# Mutating a minibinder against an MPN domain-containing protein

The target was an MPN domain-containing protein from Rhodobacterales.

Target sequence: MDRPDLHFTSEAGATVTVTAKAFATMAEFAGKRSQRETGGILIGHYSDDLTSARIETASDEPPDSRAGRTWFVRGQVGLAGILEQAWREGRYYLGEWHSHPGASPAPSGQDLSAIAKMARHPTFMCHRPILVIIGGNFPQRPLVSATLAGKTGLTTRLSSALYCDKDERLLR

Starting binder sequence: MSEDFKVFKRKLKFYLANFSYRAEKGITPEEFEEIAEKIFFELFEKYGSFPKMEKEFREKLLEVLKKL

Predicted structure:
Amino acid sequence: MDRPDLHFTSEAGATVTVTAKAFATMAEFAGKRSQRETGGILIGHYSDDLTSARIETASDEPPDSRAGRTWFVRGQVGLAGILEQAWREGRYYLGEWHSHPGASPAPSGQDLSAIAKMARHPTFMCHRPILVIIGGNFPQRPLVSATLAGKTGLTTRLSSALYCDKDERLLR
Amino acid sequence: MSEDFKVFKRKLKFYLANFSYRAEKGITPEEFEEIAEKIFFELFEKYGSFPKMEKEFREKLLEVLKKL
């Protein structure tokens, strides 16, 4: 794979990196389901100062998930085991991903509302979940967005920090 | 409070994310934090430094939470 890591930045200078491996995994899963949305959870590491995140793994969709062409509701089956293994490896739940087959990776109002609602839920304990959406045509010409959510319900679309891929559509 | 504990408290917000499904099964974030802090102090007595105890902390926290 010659595809580089994808780098996104908040206004405060914090970064989110989607590794080439995690990106390829999302593209593979989305390519298997080109007629509907699919998705899962994101796993990786935080920097020591907790200002930056590196997304290293994207899960496949749980079997109890539901989806249509333009919507996705993530199930929970199997996630406890995945998160237990991540914990043993010193890795953390970082957020959510899903696909927009043949469409822009821009989050819809419903996507933003869903991640904001999840972030505000009293038993959901992730401080700042990341939403990654993979759009476009899988796996050859995918497009990617990243958005941060917080406990206040505020969402912030992240900007590309570096342009490391000669196919500039990946950074739009 | 030691600098190690301050660092631990900052990281605790991010540790909780892996255990969100257990909060839905009846453990609250407050109960999680109490369990994690108890383990921190027990191990800090032994090691004197969070970096030195972190591997054992991760194993023990998981063991305690799986029994709930």

Every structure and binding outcome described here was predicted by computation, and none was measured.

## 1. Mutant F14N, L62A

Per the model, binding after F14N and L62A moved downward relative to the starting design, which remained the template. In the binder's first helix, Phe14 had rested against target Tyr46, Leu50 and His127, whereas asparagine reached only Tyr46. In the third helix, Leu62 had covered target Glu84, Trp87 and Arg88, whereas alanine merely grazed Trp87. Both mutations removed nonpolar surface, so either could have caused the decline.

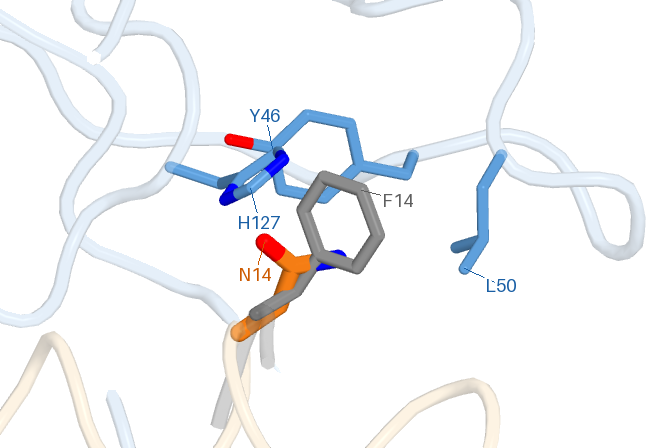
F14N, with the old side chain in gray, the new one in orange, and target Tyr46, Leu50 and His127 in blue. In every panel, a dashed line is a polar contact in that particular model; only those that persist from model to model count as bonds in the text.

## 2. Mutant R58I

With R58I present, the binder's predicted hold on the target loosened. Arg58, in the third helix, had lain against target Trp87 and formed hydrogen bonds with Trp87 and Tyr92. Isoleucine kept the packing but lost the bonds, suggesting that nonpolar contact alone was insufficient here. The mutation was dropped.

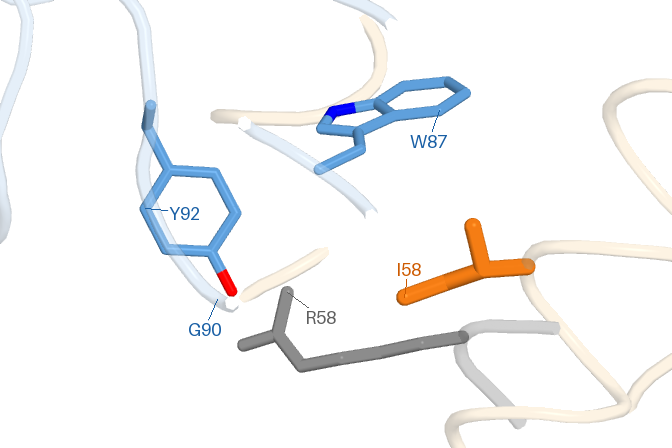
R58I beside target Trp87, Gly90 and Tyr92.

## 3. Mutant F14M

F14M on the binder left computed binding about level with the template. Methionine preserved the contacts with target Tyr46 and Leu50 and exchanged His127 for Tyr92. A flexible hydrophobic chain could apparently stand in for the aromatic ring in this background, but it offered no clear advantage, and Phe14 stayed.

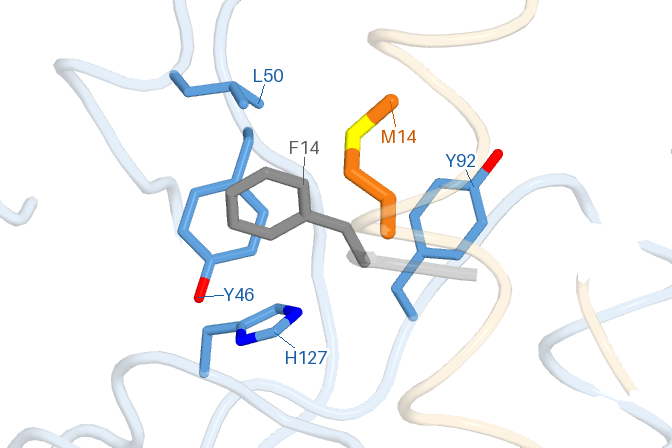
F14M among target Tyr46, Leu50, Tyr92 and His127.

## 4. Mutant S20Q, A23T

Together, S20Q and A23T pushed predicted binding upward. Both lay in the loop after the binder's first helix. Ser20 had contacted target Phe124, and the longer glutamine reached Leu83 as well. Position 23 stayed peripheral, brushing target Phe124 instead of Thr123. Elsewhere, binder Phe14, Leu16 and Asn18 gained contacts with target Tyr92, Phe124 and Trp87, respectively. The broader packing plausibly helped, although neither mutation could be credited alone. This mutant became the template.

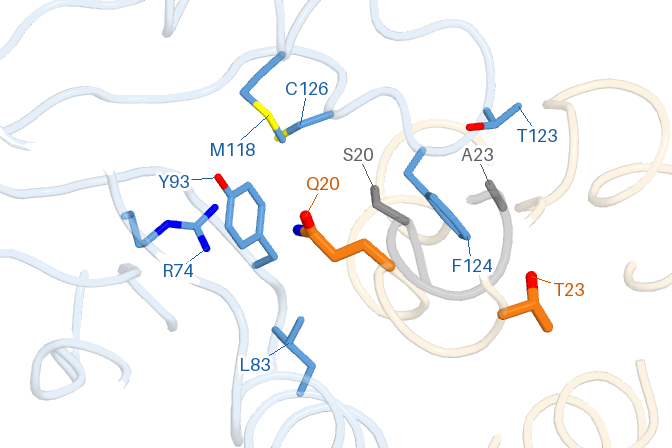
S20Q and A23T with nearby target residues, including Leu83, Thr123 and Phe124.

## 5. Mutant T28L, R58I

In the model, binding after T28L and R58I fell far below that of the template. Binder Thr28, a loop residue, had only skimmed target Pro122 and Thr123, while Arg58 had hydrogen-bonded to target Trp87 and lain against it and Gly90. The mutant could not be placed reliably on the target, so its contacts were unknown. R58I had already been unfavorable alone, but T28L may have added to the loss. Neither was kept.

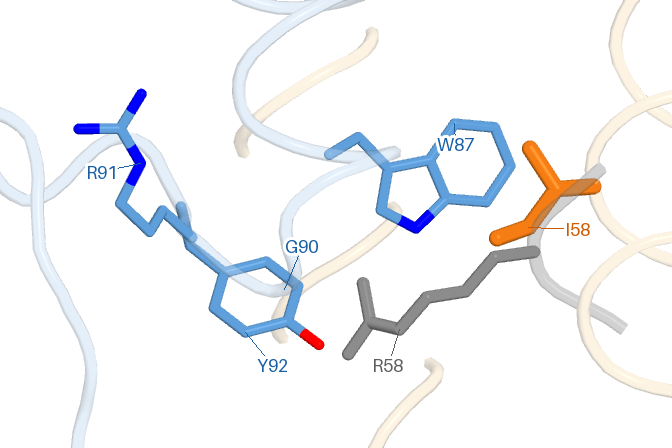
The R58I site with target Trp87, Gly90, Arg91 and Tyr92.

## 6. Mutant Y15F, A17L

When Y15F and A17L were present in the first helix, the binder's modelled grip weakened. Phe15 retained the tyrosine's contacts with target Trp87 and Tyr92. Leu17 kept the alanine's contacts with target Tyr93 and Cys126 and added Phe124. However, binder Gln20 lost target Leu83, and binder Leu62 lost Trp87. The bulkier leucine may have disturbed the fit, though a cost from removing the tyrosine hydroxyl could not be excluded. The template was unchanged.

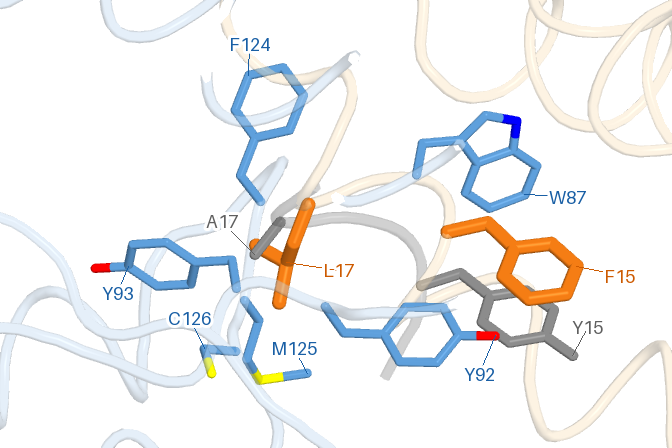
Y15F and A17L near target Trp87, Tyr92, Tyr93, Phe124, Met125 and Cys126.

## 7. Mutant R10V, Q20T

R10V and Q20T on the binder brought predicted binding down, and both were discarded. Position 10, in the first helix, made only glancing contact with target Leu50 before and after. In the loop, Thr20 still met target Phe124 but no longer reached Leu83. A short, branched side chain may have suited this position less than glutamine did, although the simultaneous loss of charge at position 10 prevented a firm assignment.

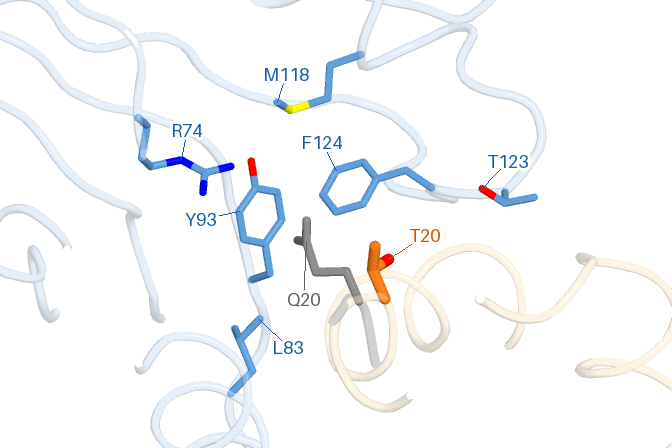
Q20T with surrounding target residues, including Leu83, Tyr93 and Phe124.

## 8. Mutant L16P, Y21F

In combination, L16P and Y21F drove computed binding upward. Pro16, late in the first helix, touched target Phe124 as leucine had. In the loop, Phe21 gave up the tyrosine's hydrogen bond to target Arg74 but lay against that residue and still met Gln76, Leu79, Ala80 and Leu83. Binder Gln20 shifted from target Leu83 to Tyr93.

This partly hydrophobic patch may have preferred a ring without a hydroxyl, or proline, though usually disruptive in helices, may have favored a useful backbone shape. The contacts did not settle the matter. Both mutations entered the template.

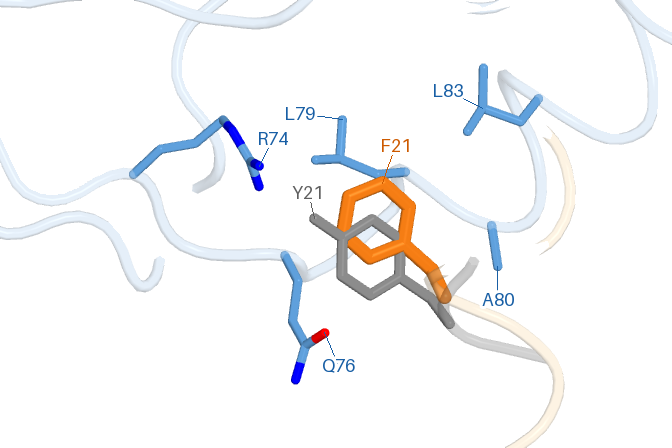
Y21F beside target Arg74, Gln76, Leu79, Ala80 and Leu83.

## 9. Mutant P29I

According to the model, binding after P29I moved neither clearly up nor down. In the binder's second helix, isoleucine contacted target Pro122 and Thr123 just as proline had. Either nonpolar side chain seemed adequate against this target loop, and the template kept Pro29.

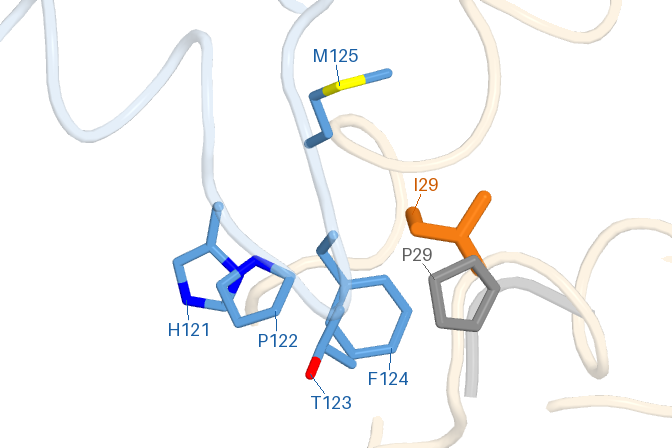
P29I alongside the target segment from His121 to Met125.

## 10. Mutant R22L

With R22L in place, the binder's predicted hold tightened. Arg22, in the loop, had formed a salt bridge with target Glu84, whereas leucine settled against target Phe124. Binder Phe21 now touched Glu84 and left Arg74, Gln20 traded Phe124 for Leu83, and the backbone of binder Ile27 gained a hydrogen bond to target Thr123.

Exposed salt bridges often contribute little because water competes for the charges. Covering an aromatic ring, together with the adjustments along the loop, was probably worth more. R22L was carried forward.

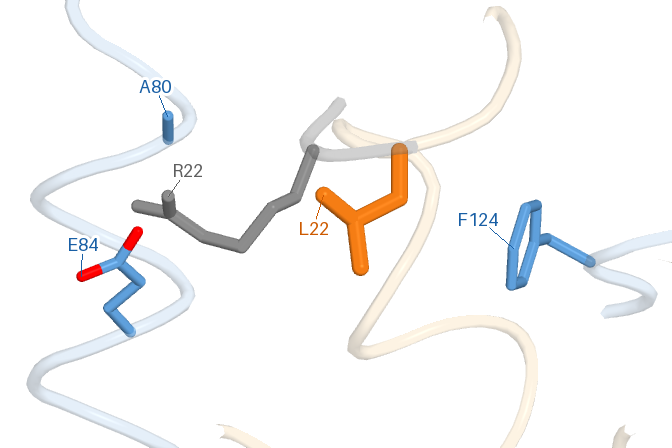
R22L with target Ala80, Glu84 and Phe124.

## 11. Mutant R58I

R58I on the updated binder sent modelled binding far below the template. Ile58 retained packing and a backbone hydrogen bond with target Trp87. It lost the arginine's hydrogen bonds to the Trp87 backbone and to target Tyr92, along with the contact with Gly90. Isoleucine has neither the reach nor the polar tip of arginine, which probably explained the loss. Arg58 was retained.

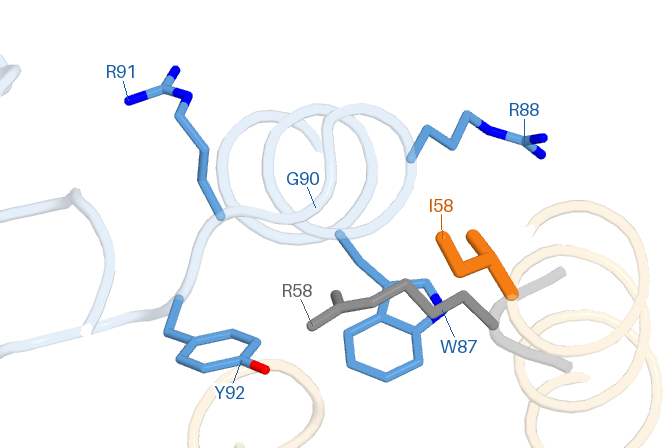
R58I near target Trp87, Arg88, Gly90, Arg91 and Tyr92.

## 12. Mutant A17L, R58K

Taken together, A17L and R58K pushed predicted binding sharply downward, and neither was adopted. In the template, binder Ala17 had nestled against target Tyr93 and Cys126 and shared a backbone hydrogen bond with Met125, while Arg58 engaged target Trp87, Gly90 and Tyr92. No dependable arrangement emerged for the mutant complex. Leucine may have crowded a close backbone approach, and lysine may have lacked arginine's bonding geometry despite its equal charge, but the effects could not be separated.

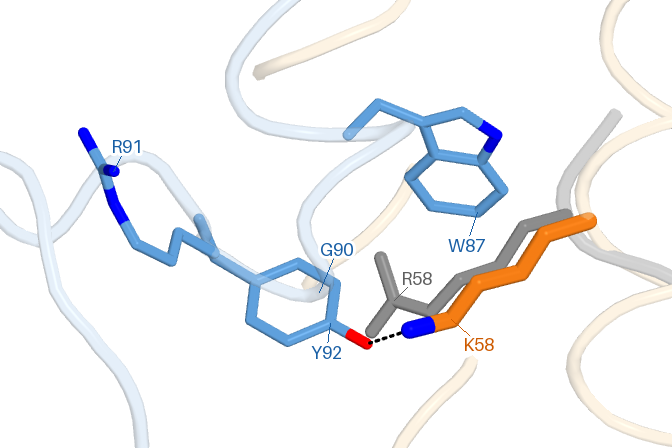
The R58K site with target Trp87, Gly90, Arg91 and Tyr92.

## 13. Mutant R58N

Per the model, binding after R58N moved downward. Asparagine preserved the packing and hydrogen bonds with target Trp87 but did not reach Gly90 or Tyr92, and binder Ala17 lost its backbone bond to target Met125. The decline was milder than with isoleucine on the same template, suggesting that polarity supplied part of arginine's contribution and that length also mattered. The template stood.

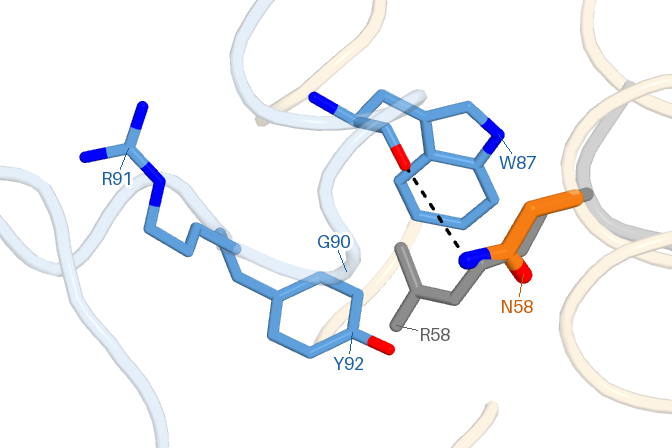
R58N beside target Trp87, Gly90, Arg91 and Tyr92.

## 14. Mutant F19Q

Once F19Q was introduced, the binder's computed hold loosened greatly. Phe19, at the end of the first helix, had bridged target Trp87 and Phe124. Glutamine found no consistent partner, and the binder shifted on the target, separating binder Tyr15 from Tyr92 and binder Pro16 from Phe124. The ring therefore appeared to seat the helix between these aromatic target residues. The mutation was not kept.

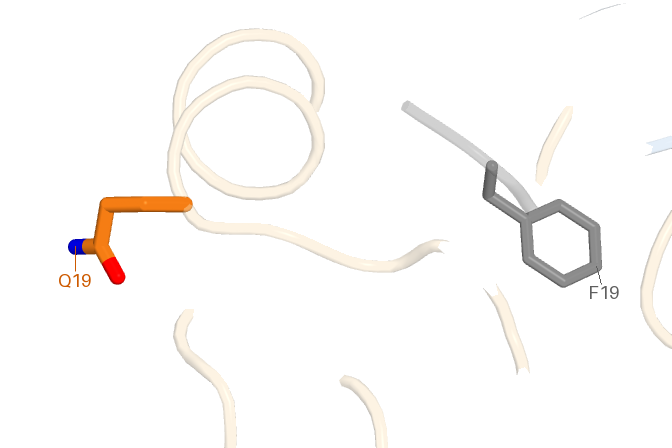
F19Q, with the old binder superimposed on the mutant's pose and no target residues drawn.

## 15. Mutant F14Q, L62W

F14Q and L62W on the binder lowered predicted binding steeply. Gln14 kept target Tyr46 and Tyr92 but lost Leu50 and His127. Trp62 still met target Glu84 and Trp87 but exchanged Arg88 for Leu83, and the backbone bond between binder Ala17 and target Met125 disappeared. Added polarity at position 14, excess bulk at position 62, or both could have been responsible. The template was retained.

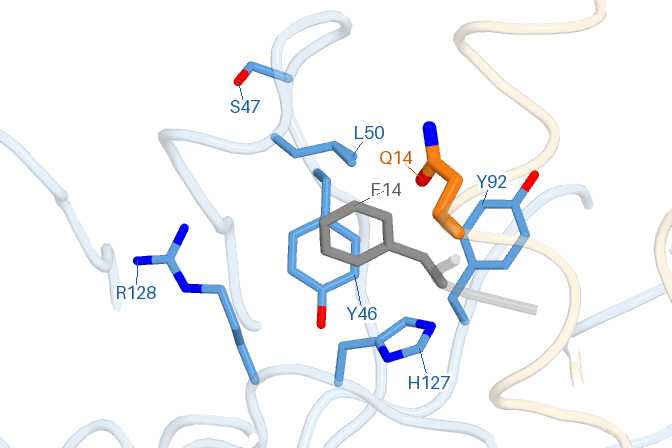
F14Q among target residues including Tyr46, Leu50, Tyr92 and His127.

## 16. Mutant L62Q

On its own, L62Q pushed modelled binding downward. Glutamine remained against target Glu84 and Trp87 but lost Arg88. Farther away, binder Leu22 left target Phe124, and binder Ile27 lost its hydrogen bond to Thr123. Leucine probably matched the tryptophan ring and the aliphatic stems of the nearby charged residues better than an amide did. Leu62 stayed.

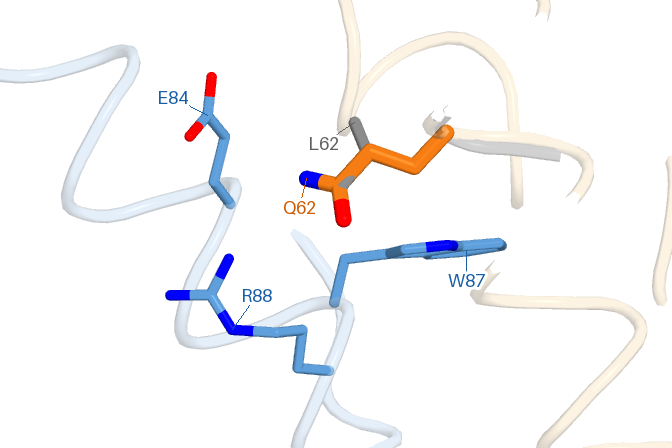
L62Q against target Glu84, Trp87 and Arg88.

## 17. Mutant N18L, F19I

In the model, binding after N18L and F19I dropped far below the template. Binder Asn18 had contacted target Trp87 and Tyr92 and hydrogen-bonded to the Tyr93 backbone. Leucine, whose side chain cannot form that bond, kept only Trp87. Ile19 made no lasting contact where phenylalanine had spanned target Trp87 and Phe124. Hydrophobicity alone seemed unable to replace this pairing of amide and ring, though each mutation's share was unknown. Both were discarded.

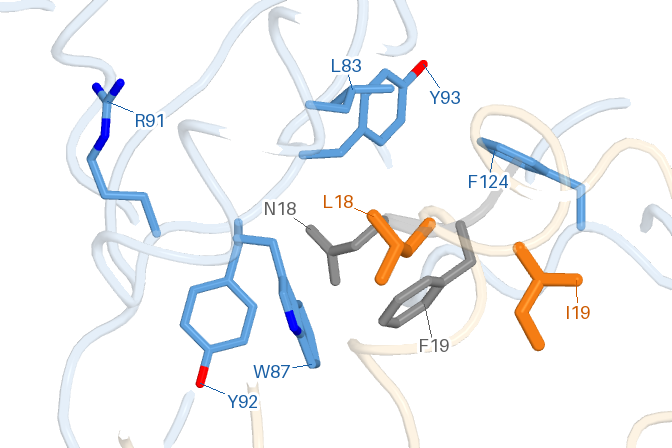
N18L and F19I with target residues including Trp87, Tyr92, Tyr93 and Phe124.

## 18. Mutant F14M

With F14M on the current template, the predicted hold loosened, so Phe14 was kept. Methionine contacted target Tyr46, Leu50 and Tyr92 but missed His127, and binder Ala17 lost its backbone bond to target Met125. In mutant 3, the same mutation had been roughly neutral and had gained Tyr92 in exchange for His127. Here phenylalanine already reached Tyr92, so methionine probably had nothing to offer in compensation.

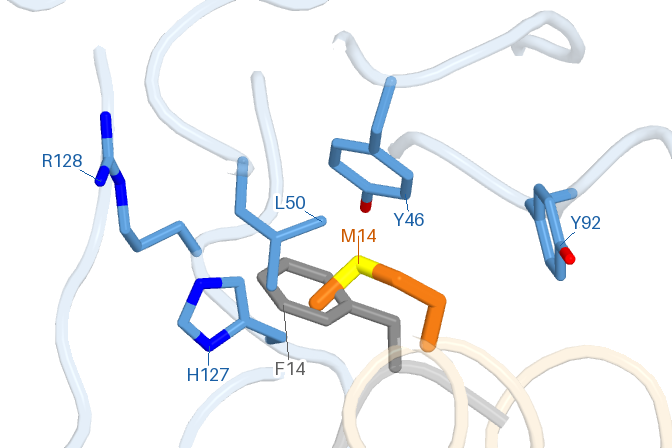
F14M with target Tyr46, Leu50, Tyr92, His127 and Arg128.

## The final design and the target's preferences

The best design was mutant 10, which carried L16P, S20Q, Y21F, R22L and A23T. It was predicted to bind far better than the starting design, and its interface was modelled with confidence.

Final binder sequence: MSEDFKVFKRKLKFYPANFQFLTEKGITPEEFEEIAEKIFFELFEKYGSFPKMEKEFREKLLEVLKKL

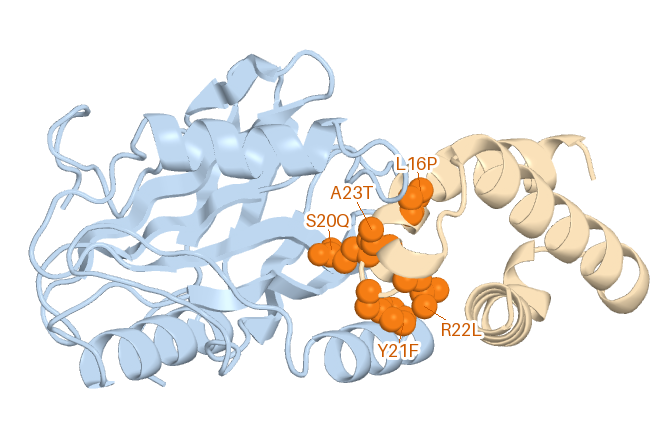
The whole final complex, with the target in pale blue, the binder in pale orange, and side chains that differ from the start as orange spheres.

The predictions favored a binder that covered target Trp87, Tyr92 and Phe124 while hydrogen-bonding to the nearby backbone. On the binder, the clearest preferences were for an aromatic Phe19 between Trp87 and Phe124, a long, polar Arg58 reaching Trp87, Gly90 and Tyr92, and a medium-sized hydrophobic Leu62 against the target helix. Binder position 14 did best with phenylalanine, with methionine tolerated only in the starting background. A small Ala17 and a hydrogen-bonding Asn18 also appeared favorable, although that evidence came from paired mutations.

The predicted gains arose in and near the loop after the binder's first helix. Leucine at position 22, facing target Phe124, was favored over a salt-bridging arginine. Gln20 with Thr23, and Pro16 with Phe21, were favored as pairs, while position 29 accepted proline or isoleucine. The predictions argued against shortening Arg58 or making it nonpolar, against glutamine at binder positions 19 and 62, and, less certainly, against polar residues at 14, extra bulk at 17 and loss of the amide at 18.